# Side-chain changes in a nanobody against a Marinobacter ACT domain protein

Target, an ACT domain-containing protein from an unclassified Marinobacter (possibly one domain of it): MSQPTAQEYQIDCQMTSEPAALERLCQVVRVRGFEVTDVNASLRDQQWRIALTVRGSRSVEMLRKQLEKLHTVERVIADAALRVTQRSA

Starting nanobody: QVQLQESGGGLVQAGSSLRLACAATGSISDLSSLGWYRQAPGKQRGMVAIINSDGLRLYADSVKGRFTISRDNAKNTVYLQMNSLKPEDTATYYCHALSATEDGYEITFPQYWGQGTQVTVSS

The predicted pose of the binder on its target:
């Protein structure tokens, strides 16, 4: 059975800045079958605002729900990445 | 069962460089990240730099452009090159490791810390 085509998604996350919070976030992404291809993190008012670009062929909604389970995560939004695979039109 | 051994701290003048090293030993095959945190008296321990198993590196804004994290995979050692040190870099620096262990369908994240090494930057 062929796998669905891997797609990129942008995940925006607000979370507390306790030790290991960012590391756990990234590891959950990896264990759930996605690759982190880019990360941008900023710290404001003792909260991380994290923008991840992830690539995978599994359900991004499943990933979003798994990320929300982390106690440090206050909000997670997952969208398809702005870049799509076609660009000649 | 991960043991972390830090080295390289000391007392230096502002503008100087230091290189911290942290060797990881023990059950290290499942480490998902290695990195550095620091804590100054009266402040919370804060992330300085991390490198994950995919080679992705992230830095605190206050150290970008001055500090560089790197990893020697053969030695399971992570380094923090600290250039252009400032008095506000004065802190205890802690090596940190995160593992990921499956326990049924849940994932657990054991953390490991080194004992800390003091970096003091005088003006």
């Amino acid at each position: 059975m062929s796998q669905p085509t891997a797609q990129e998604y942008q995940i925006d996350c607000q979370m507390t800045s306790e030790p290991a919070a960012l590391e756990r976030l990234c590891q959950v992404v990896r264990v759930r079958g996605f690759e982190v291809t880019d990360v941008n993190a900023s710290l404001r008012d003792q909260q991380w605002r994290i923008a991840l670009t992830v690539r995978g062929s599994r359900s991004v909604e499943m990933l979003r729900k798994q990320l929300e389970k982390l106690h440090t995560v206050e909000r997670v939004i997952a969208d398809a990445a702005l870049r799509v695979t076609q660009r000649s039109a | 069962q991960v043991q972390l051994q830090e080295s390289g701290g000391g007392l230096v003048q502002a503008g100087s460089s230091l290189r911290l090293a942290c060797a990881a030993t023990g059950s290290i095959s499942d480490l998902s990240s290695l990195g550095w945190y620091r804590q100054a008296p009266g402040k919370q321990r804060g992330m300085v730099a991390i490198i994950n198993s995919d080679g992705l590196r992230l830095y605190a804004d206050s150290v970008k452009g001055r500090f560089t994290i790197s990893r020697d995979n053969a030695k399971n050692t992570v380094y923090l090159q600290m250039n252009s040190l400032k008095p506000e870099d004065t802190a205890t620096y802690y090596c940190h490791a995160l593992s990921a262990t499956e326990d049924g369908y849940e994932i657990t994240f054991p953390q490991y810390w080194g004992q800390g090494t003091q970096v003091t930057v005088s003006s």

The site centers on a target helix bearing L22, E23, R24, Q27, R30 and V31. It is flanked by the loop residues P19 and A20 and by strands carrying V36, V39 and W48. The nanobody's CDR1 and CDR3 lie along the helix, CDR2 spans helix and strand, and framework residues meet P19, A20, E23 and W48.

Residues are numbered sequentially along each chain, not by an antibody scheme. All structures and binding effects described here are calculated, not measured. Each design changes the running best, initially the starting nanobody, and is compared with it.

## 1. D54Q+L58W+A100H

D54Q+L58W+A100H leaves the modelled interaction about the same, and is not kept. In CDR2, Q54 rests against target R30, which the aspartate only grazed. W58 extends beyond target L22 to V39, N40 and A41, while binder L56 loses V39. In CDR3, H100 adds a hydrogen bond to target Q27. The broader contact brings no net predicted gain.

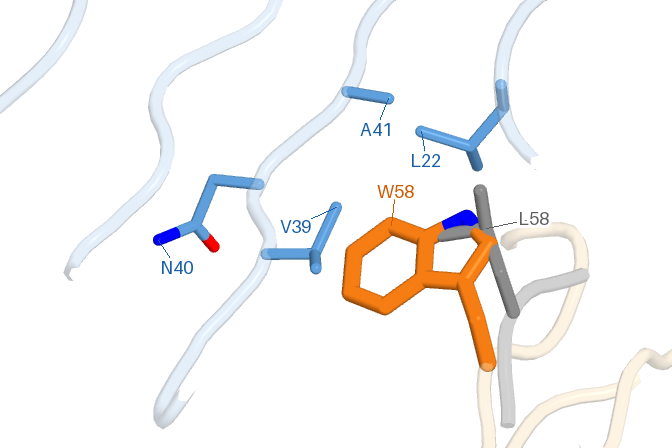
L58W beside target L22, V39, N40 and A41, with the old side chain gray, the new one orange and target residues blue. Here and below, any dashes link polar atoms that lie close in one sampled model; the text follows the consensus of the predictions, so the two can differ.

## 2. S33K+L56I+L58W

S33K+L56I+L58W is strongly disfavored by the calculation, which finds no reliable binding pose. Previously, CDR1 residue S33 sat against target E23, and CDR2 residues L56 and L58 covered V36, V39 and L22. Lysine could complement E23 in charge but may be too long for serine's space. W58 appeared in a tolerated design, so suspicion falls more on the other changes or their combination.

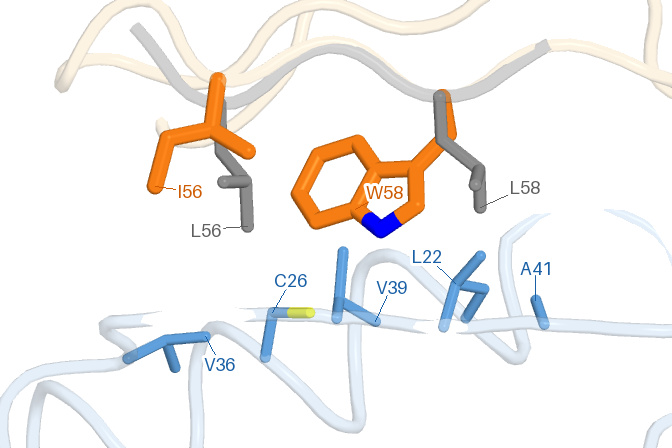
L58W and L56I overlaid on the earlier design's pose, near target L22, C26, V36, V39 and A41.

## 3. L58I

With L58I, the modelled interaction gets stronger, and this design becomes the running best. Isoleucine keeps the CDR2 contact with target L22 and takes over V39 from binder L56. Binder S32 also gains a hydrogen bond to target Q27. Since the two side chains are equal in size, the gain plausibly reflects how branching near the backbone fits this hydrophobic patch.

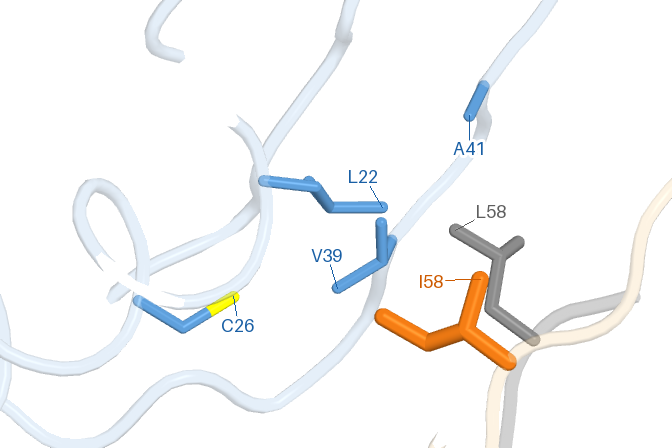
L58I with target L22, C26, V39 and A41.

## 4. I50N

I50N is expected to hurt binding and is dropped. In CDR2, I50 lies against target L22 and E23, whereas asparagine merely brushes E23. Binder Y37 moves into closer contact with E23, but S32 loses its hydrogen bond to target Q27. The shorter, polar side chain probably leaves L22 poorly covered.

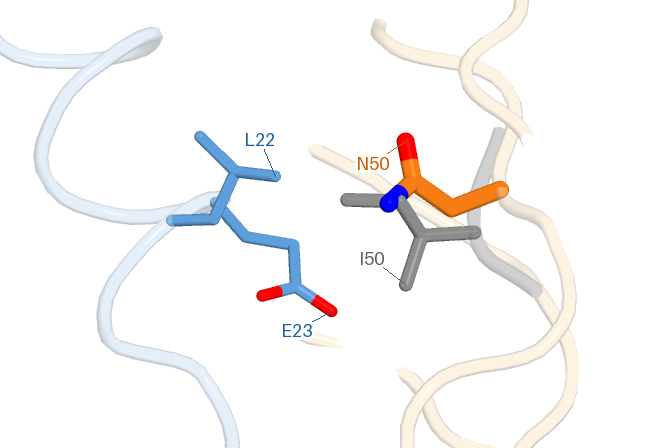
I50N with target L22 and E23.

## 5. D54Y

The calculation is essentially indifferent to D54Y, so the running best stands. The CDR2 tyrosine lies against target R30, which aspartate scarcely reached, and binder L56 regains target V39. Aromatic rings can pair well with arginine, but this contact yields no evident advantage.

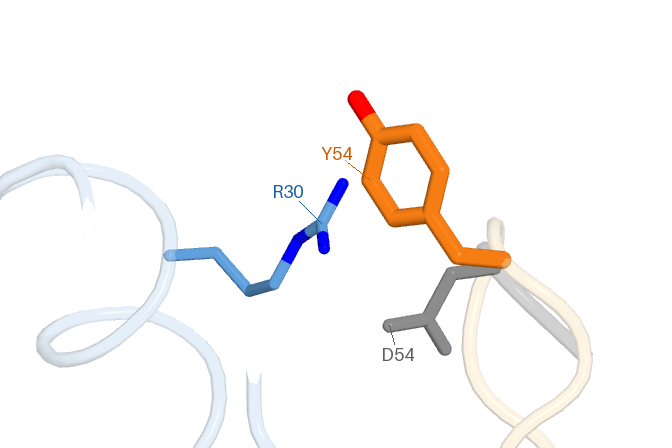
D54Y with target R30.

## 6. S33K+I107L+Q111N

S33K+I107L+Q111N is expected to hurt badly and is discarded. No dependable pose emerges to show what replaces the contacts of S33 with target E23, or of CDR3 residues I107 and Q111 with target V31 and A20. S33K is shared with design 2, which suggests that lysine fits poorly here, although it is never tested alone.

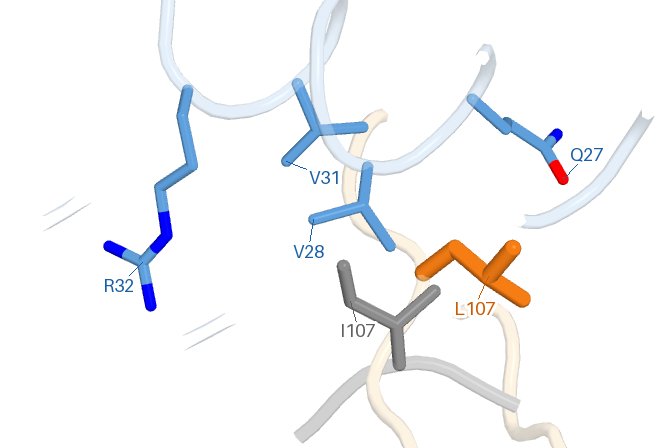
I107L with target Q27, V28, V31 and R32.

## 7. A100L+Y105R

Predicted binding holds roughly level with A100L+Y105R, and neither CDR3 change is retained. Leucine makes less contact with target Q27 than the small alanine did. Position 105 has no persistent target contact as either tyrosine or arginine. Binder D54 settles against target R30, without an overall benefit.

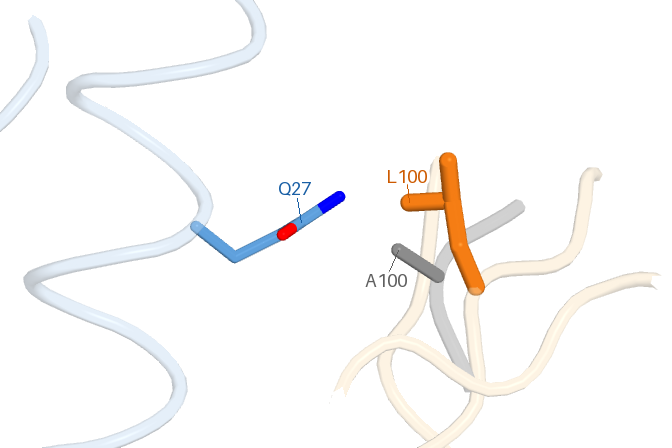
A100L with target Q27.

## 8. I58M+F109V+Q111L

The calculation heavily disfavors I58M+F109V+Q111L and cannot place the nanobody with confidence. In the running best, I58 covers target L22 and V39, while in CDR3, F109 lies on target R24 and Q27 and Q111 on A20. Trading a branched side chain for a flexible one and shrinking an aromatic ring could loosen both sides of the interface, but the effects cannot be separated.

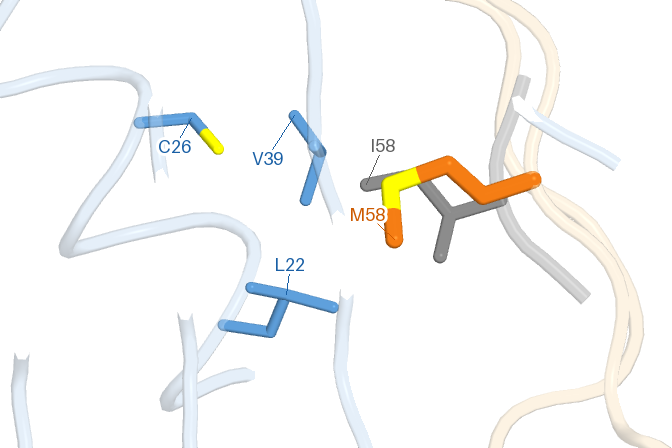
I58M with target L22, C26 and V39.

## 9. N52L+Y105D

N52L+Y105D is favored by the calculation and becomes the running best. In CDR2, leucine sits against target C26 and R30, which asparagine only skimmed, plausibly giving the cysteine and the arginine's hydrocarbon stem a nonpolar partner. In CDR3, D105 forms a backbone hydrogen bond with target R32, where tyrosine had no lasting contact. Either change, or both, may supply the gain.

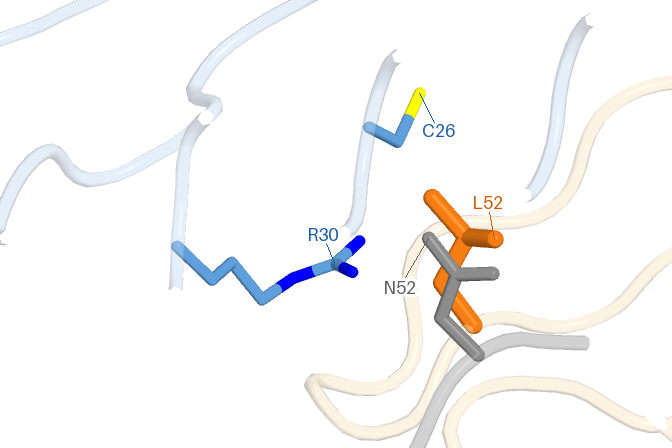
N52L with target C26 and R30.

## 10. S32Y+I107V+F109W

The modelled interaction weakens with S32Y+I107V+F109W, which is set aside. In CDR1, Y32 still touches target Q27 but lacks serine's hydrogen bond. In CDR3, the shorter V107 lets go of target V31, and W109 keeps R24 and Q27 but loses V28. Binder S53 gains a hydrogen bond to target R30, while L52 and A100 lose R30 and Q27, respectively. Thinner coverage of the helix is a likely cost.

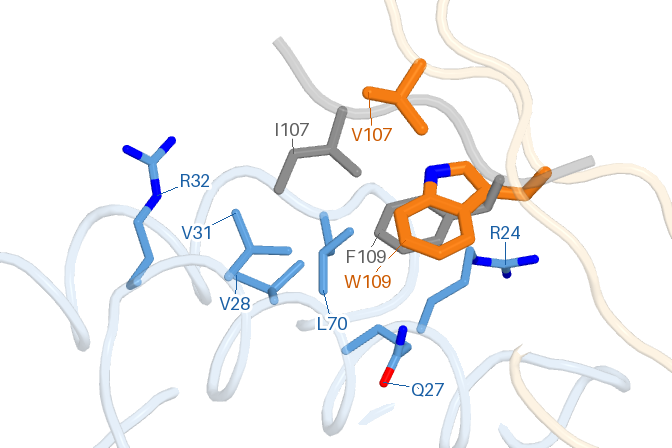
F109W and I107V with target R24, Q27, V28, V31, R32 and L70.

## 11. S53A+L56G+I58L

S53A+L56G+I58L makes the modelled interaction much weaker, and these CDR2 changes are not kept. Glycine removes the side chain that met target V39, although L58 still reaches both L22 and V39. A53, like serine, is marginal at target R30, and binder L52 loses that residue. Stripping position 56 probably adds to the cost of undoing L58I.

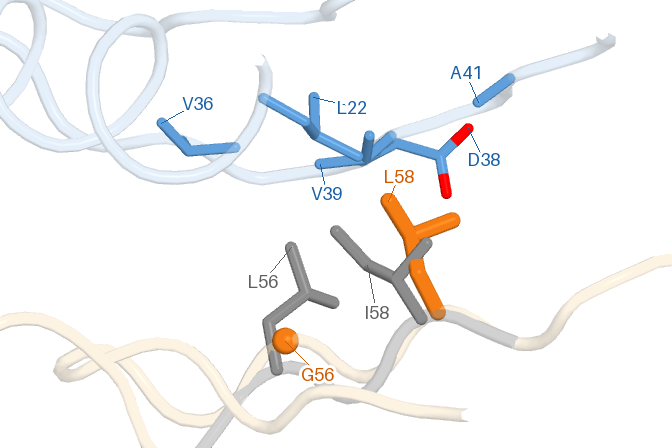
I58L and L56G with target L22, V36, D38, V39 and A41.

## 12. S32K+H96Y

A large loss in predicted binding follows S32K+H96Y, so the running best is unchanged. K32 gives up the hydrogen bond to target Q27 and brings a positive charge near R30, where repulsion is likely. In CDR3, Y96 touches target E23 as well as A20, but binder L52 and A100 lose their contacts with target R30 and Q27.

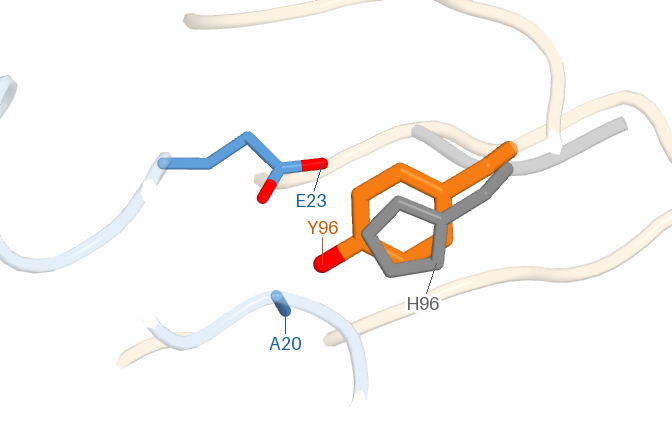
H96Y with target A20 and E23.

## 13. L56E

L56E alone is strongly disfavored by the calculation and is dropped. The CDR2 leucine rests on target V39, whereas glutamate makes only glancing contact with V36, D38 and V39. A carboxylate seems ill suited to two valines and a neighboring acid. Together with the glycine in design 11, this suggests that position 56 needs nonpolar bulk.

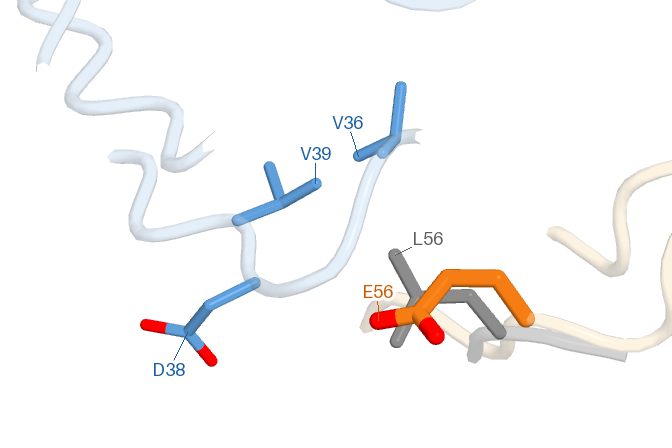
L56E with target V36, D38 and V39.

## 14. I50Q

With I50Q, the modelled interaction gets weaker, and isoleucine stays. Glutamine touches and hydrogen-bonds to target E23, and binder Y37 also closes on E23, but position 50 no longer reaches target L22. As with asparagine, the lost hydrophobic contact appears decisive, and the new hydrogen bond does not compensate.

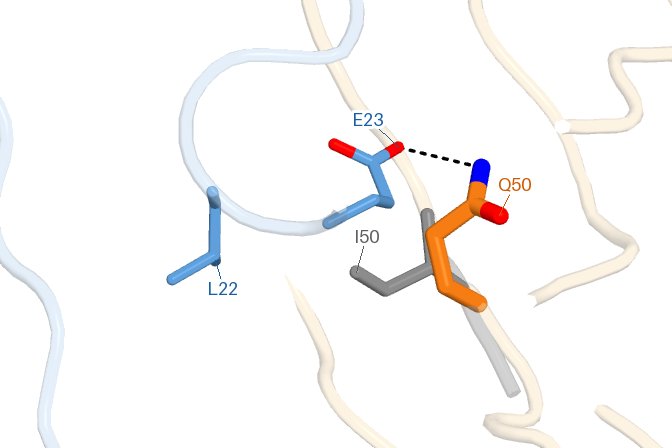
I50Q with target L22 and E23.

## 15. D54L

D54L is expected to hurt and is not carried forward. In the current running best, D54 forms a salt bridge with target R30. Leucine hardly reaches that arginine, and binder L52 loses it too, although Y37 gains contact with target E23. The reduced hold on R30 may explain the decline. The tolerated glutamine and tyrosine both lay against it, albeit in earlier backgrounds.

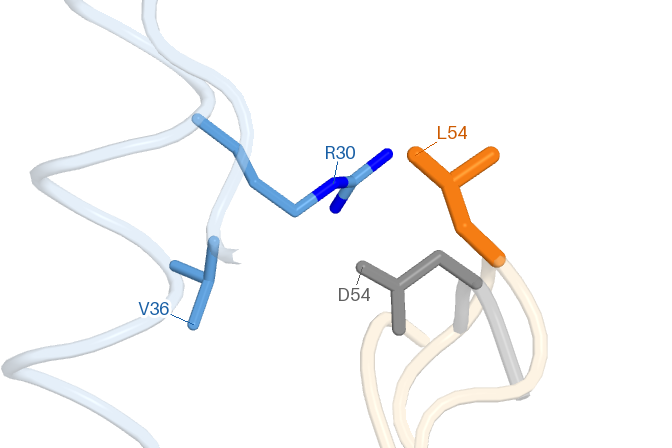
D54L with target R30 and V36.

## 16. I58N+H96L+F109L

Under I58N+H96L+F109L, the modelled interaction weakens sharply, and the design is discarded. N58 replaces nonpolar contact with target L22 and V39 by a hydrogen bond to the V39 backbone. L96 keeps target A20, while L109 loses V28. Elsewhere, binder L52 and D54 release target R30, and Q111 trades A20 for a hydrogen bond to R24. Binder Y37 and I107 gain target E23 and R32, respectively, but the additions apparently cannot offset the losses.

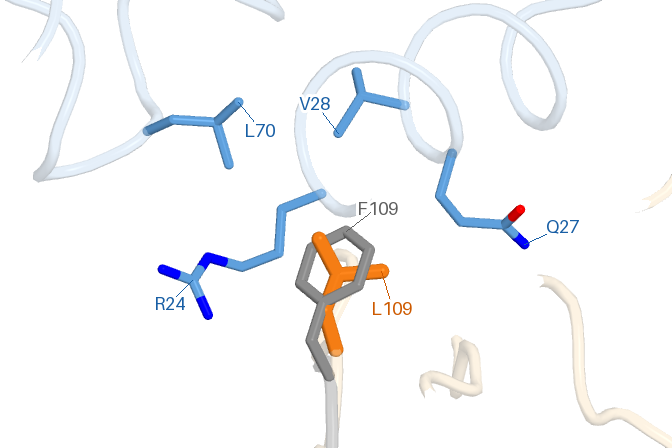
F109L with target R24, Q27, V28 and L70.

## 17. I50E

The calculation strongly disfavors I50E, leaving no credible pose, and the change is dropped. Glutamate would put a negative charge where isoleucine meets target L22 and E23. Repulsion from E23, added to poorer hydrophobic cover, could explain why it fares worse than the neutral amides.

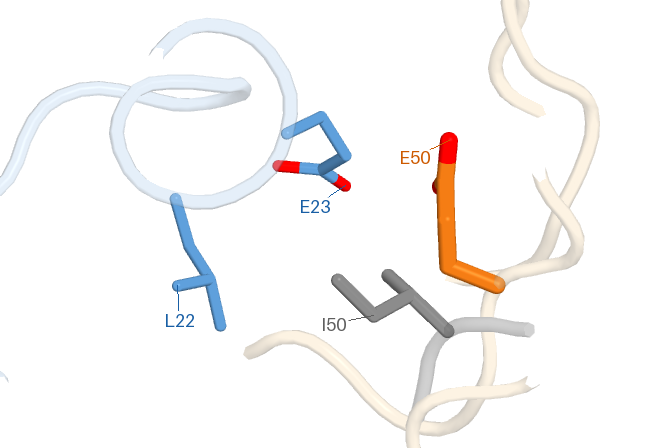
I50E with target L22 and E23.

## 18. S53I+D54T+P110A

S53I+D54T+P110A is expected to help and becomes the running best. In CDR2, I53 lies against target R30, which serine barely reached, while T54 gives up the salt bridge and L52 loses R30. A110 in CDR3, like proline, makes no stable target contact. Binder H96 gains a hydrogen bond to target E23 and I107 reaches V28, while S32 loses its Q27 hydrogen bond and Q111 leaves A20. I53 may take over the hold on R30, though no change is isolated.

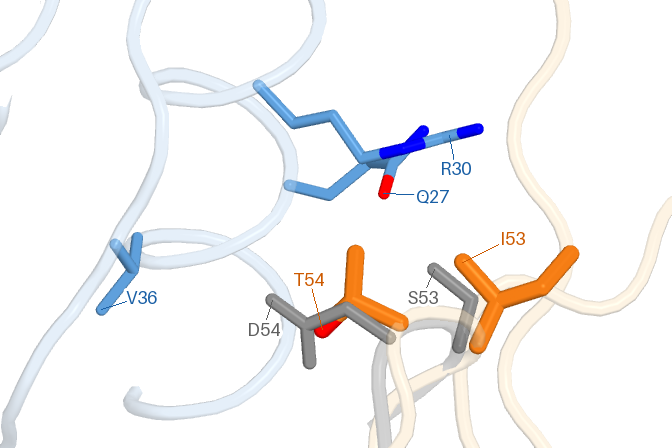
D54T and S53I with target Q27, R30 and V36.

## 19. I50A+H96W+L98I

I50A+H96W+L98I is expected to hurt severely, gives no trustworthy pose, and is not kept. All three original residues meet target E23, with I50 also on L22, and CDR3 residues H96 and L98 on A20 and R24, respectively. Alanine removes hydrophobic bulk and tryptophan may crowd the histidine's space, but their separate costs are unknown.

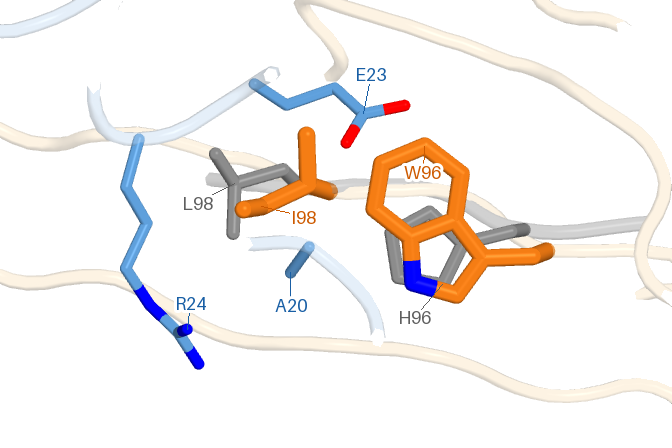
L98I and H96W with target A20, E23 and R24.

## The resulting design and what the target favors

The overall best is design 18, which carries N52L+S53I+D54T+L58I+Y105D+P110A. The calculation favors it by a wide margin over the starting nanobody and predicts its interface with confidence.

Final nanobody: QVQLQESGGGLVQAGSSLRLACAATGSISDLSSLGWYRQAPGKQRGMVAIILITGLRIYADSVKGRFTISRDNAKNTVYLQMNSLKPEDTATYYCHALSATEDGDEITFAQYWGQGTQVTVSS

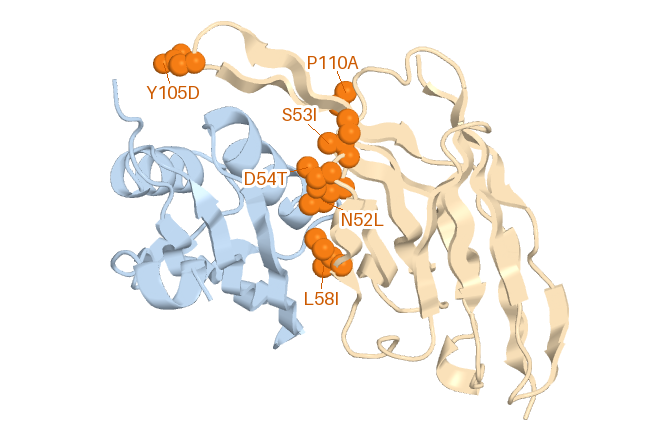
The final complex, with the target pale blue, the nanobody pale orange and side chains that differ from the start shown as orange spheres.

The predictions most clearly favor hydrophobic CDR2 side chains over target L22, V36 and V39: isoleucine at binder positions 50 and 58, and leucine at 56. Binder L52 and I53 extend this surface to target C26 and R30, though each was introduced alongside other changes. Some hold on R30 appears useful, but it need not be a salt bridge.

Along the helix, the favored design retains small residues at binder positions 32, 33 and 100, hydrogen bonds from Y37 and H96 to target E23, and nonpolar cover from L98, I107 and F109 across target R24 to V31. Binder D105 adds a backbone hydrogen bond with target R32. Support for these choices comes from combined changes or from the modelled contacts alone.

The predictions argue against polar residues at binder position 50, against glutamate at 50 or 56 and, less directly, against lysine at 32 or 33. Extra bulk or an extra hydrogen bond is not in itself expected to help, especially when it displaces hydrophobic contact.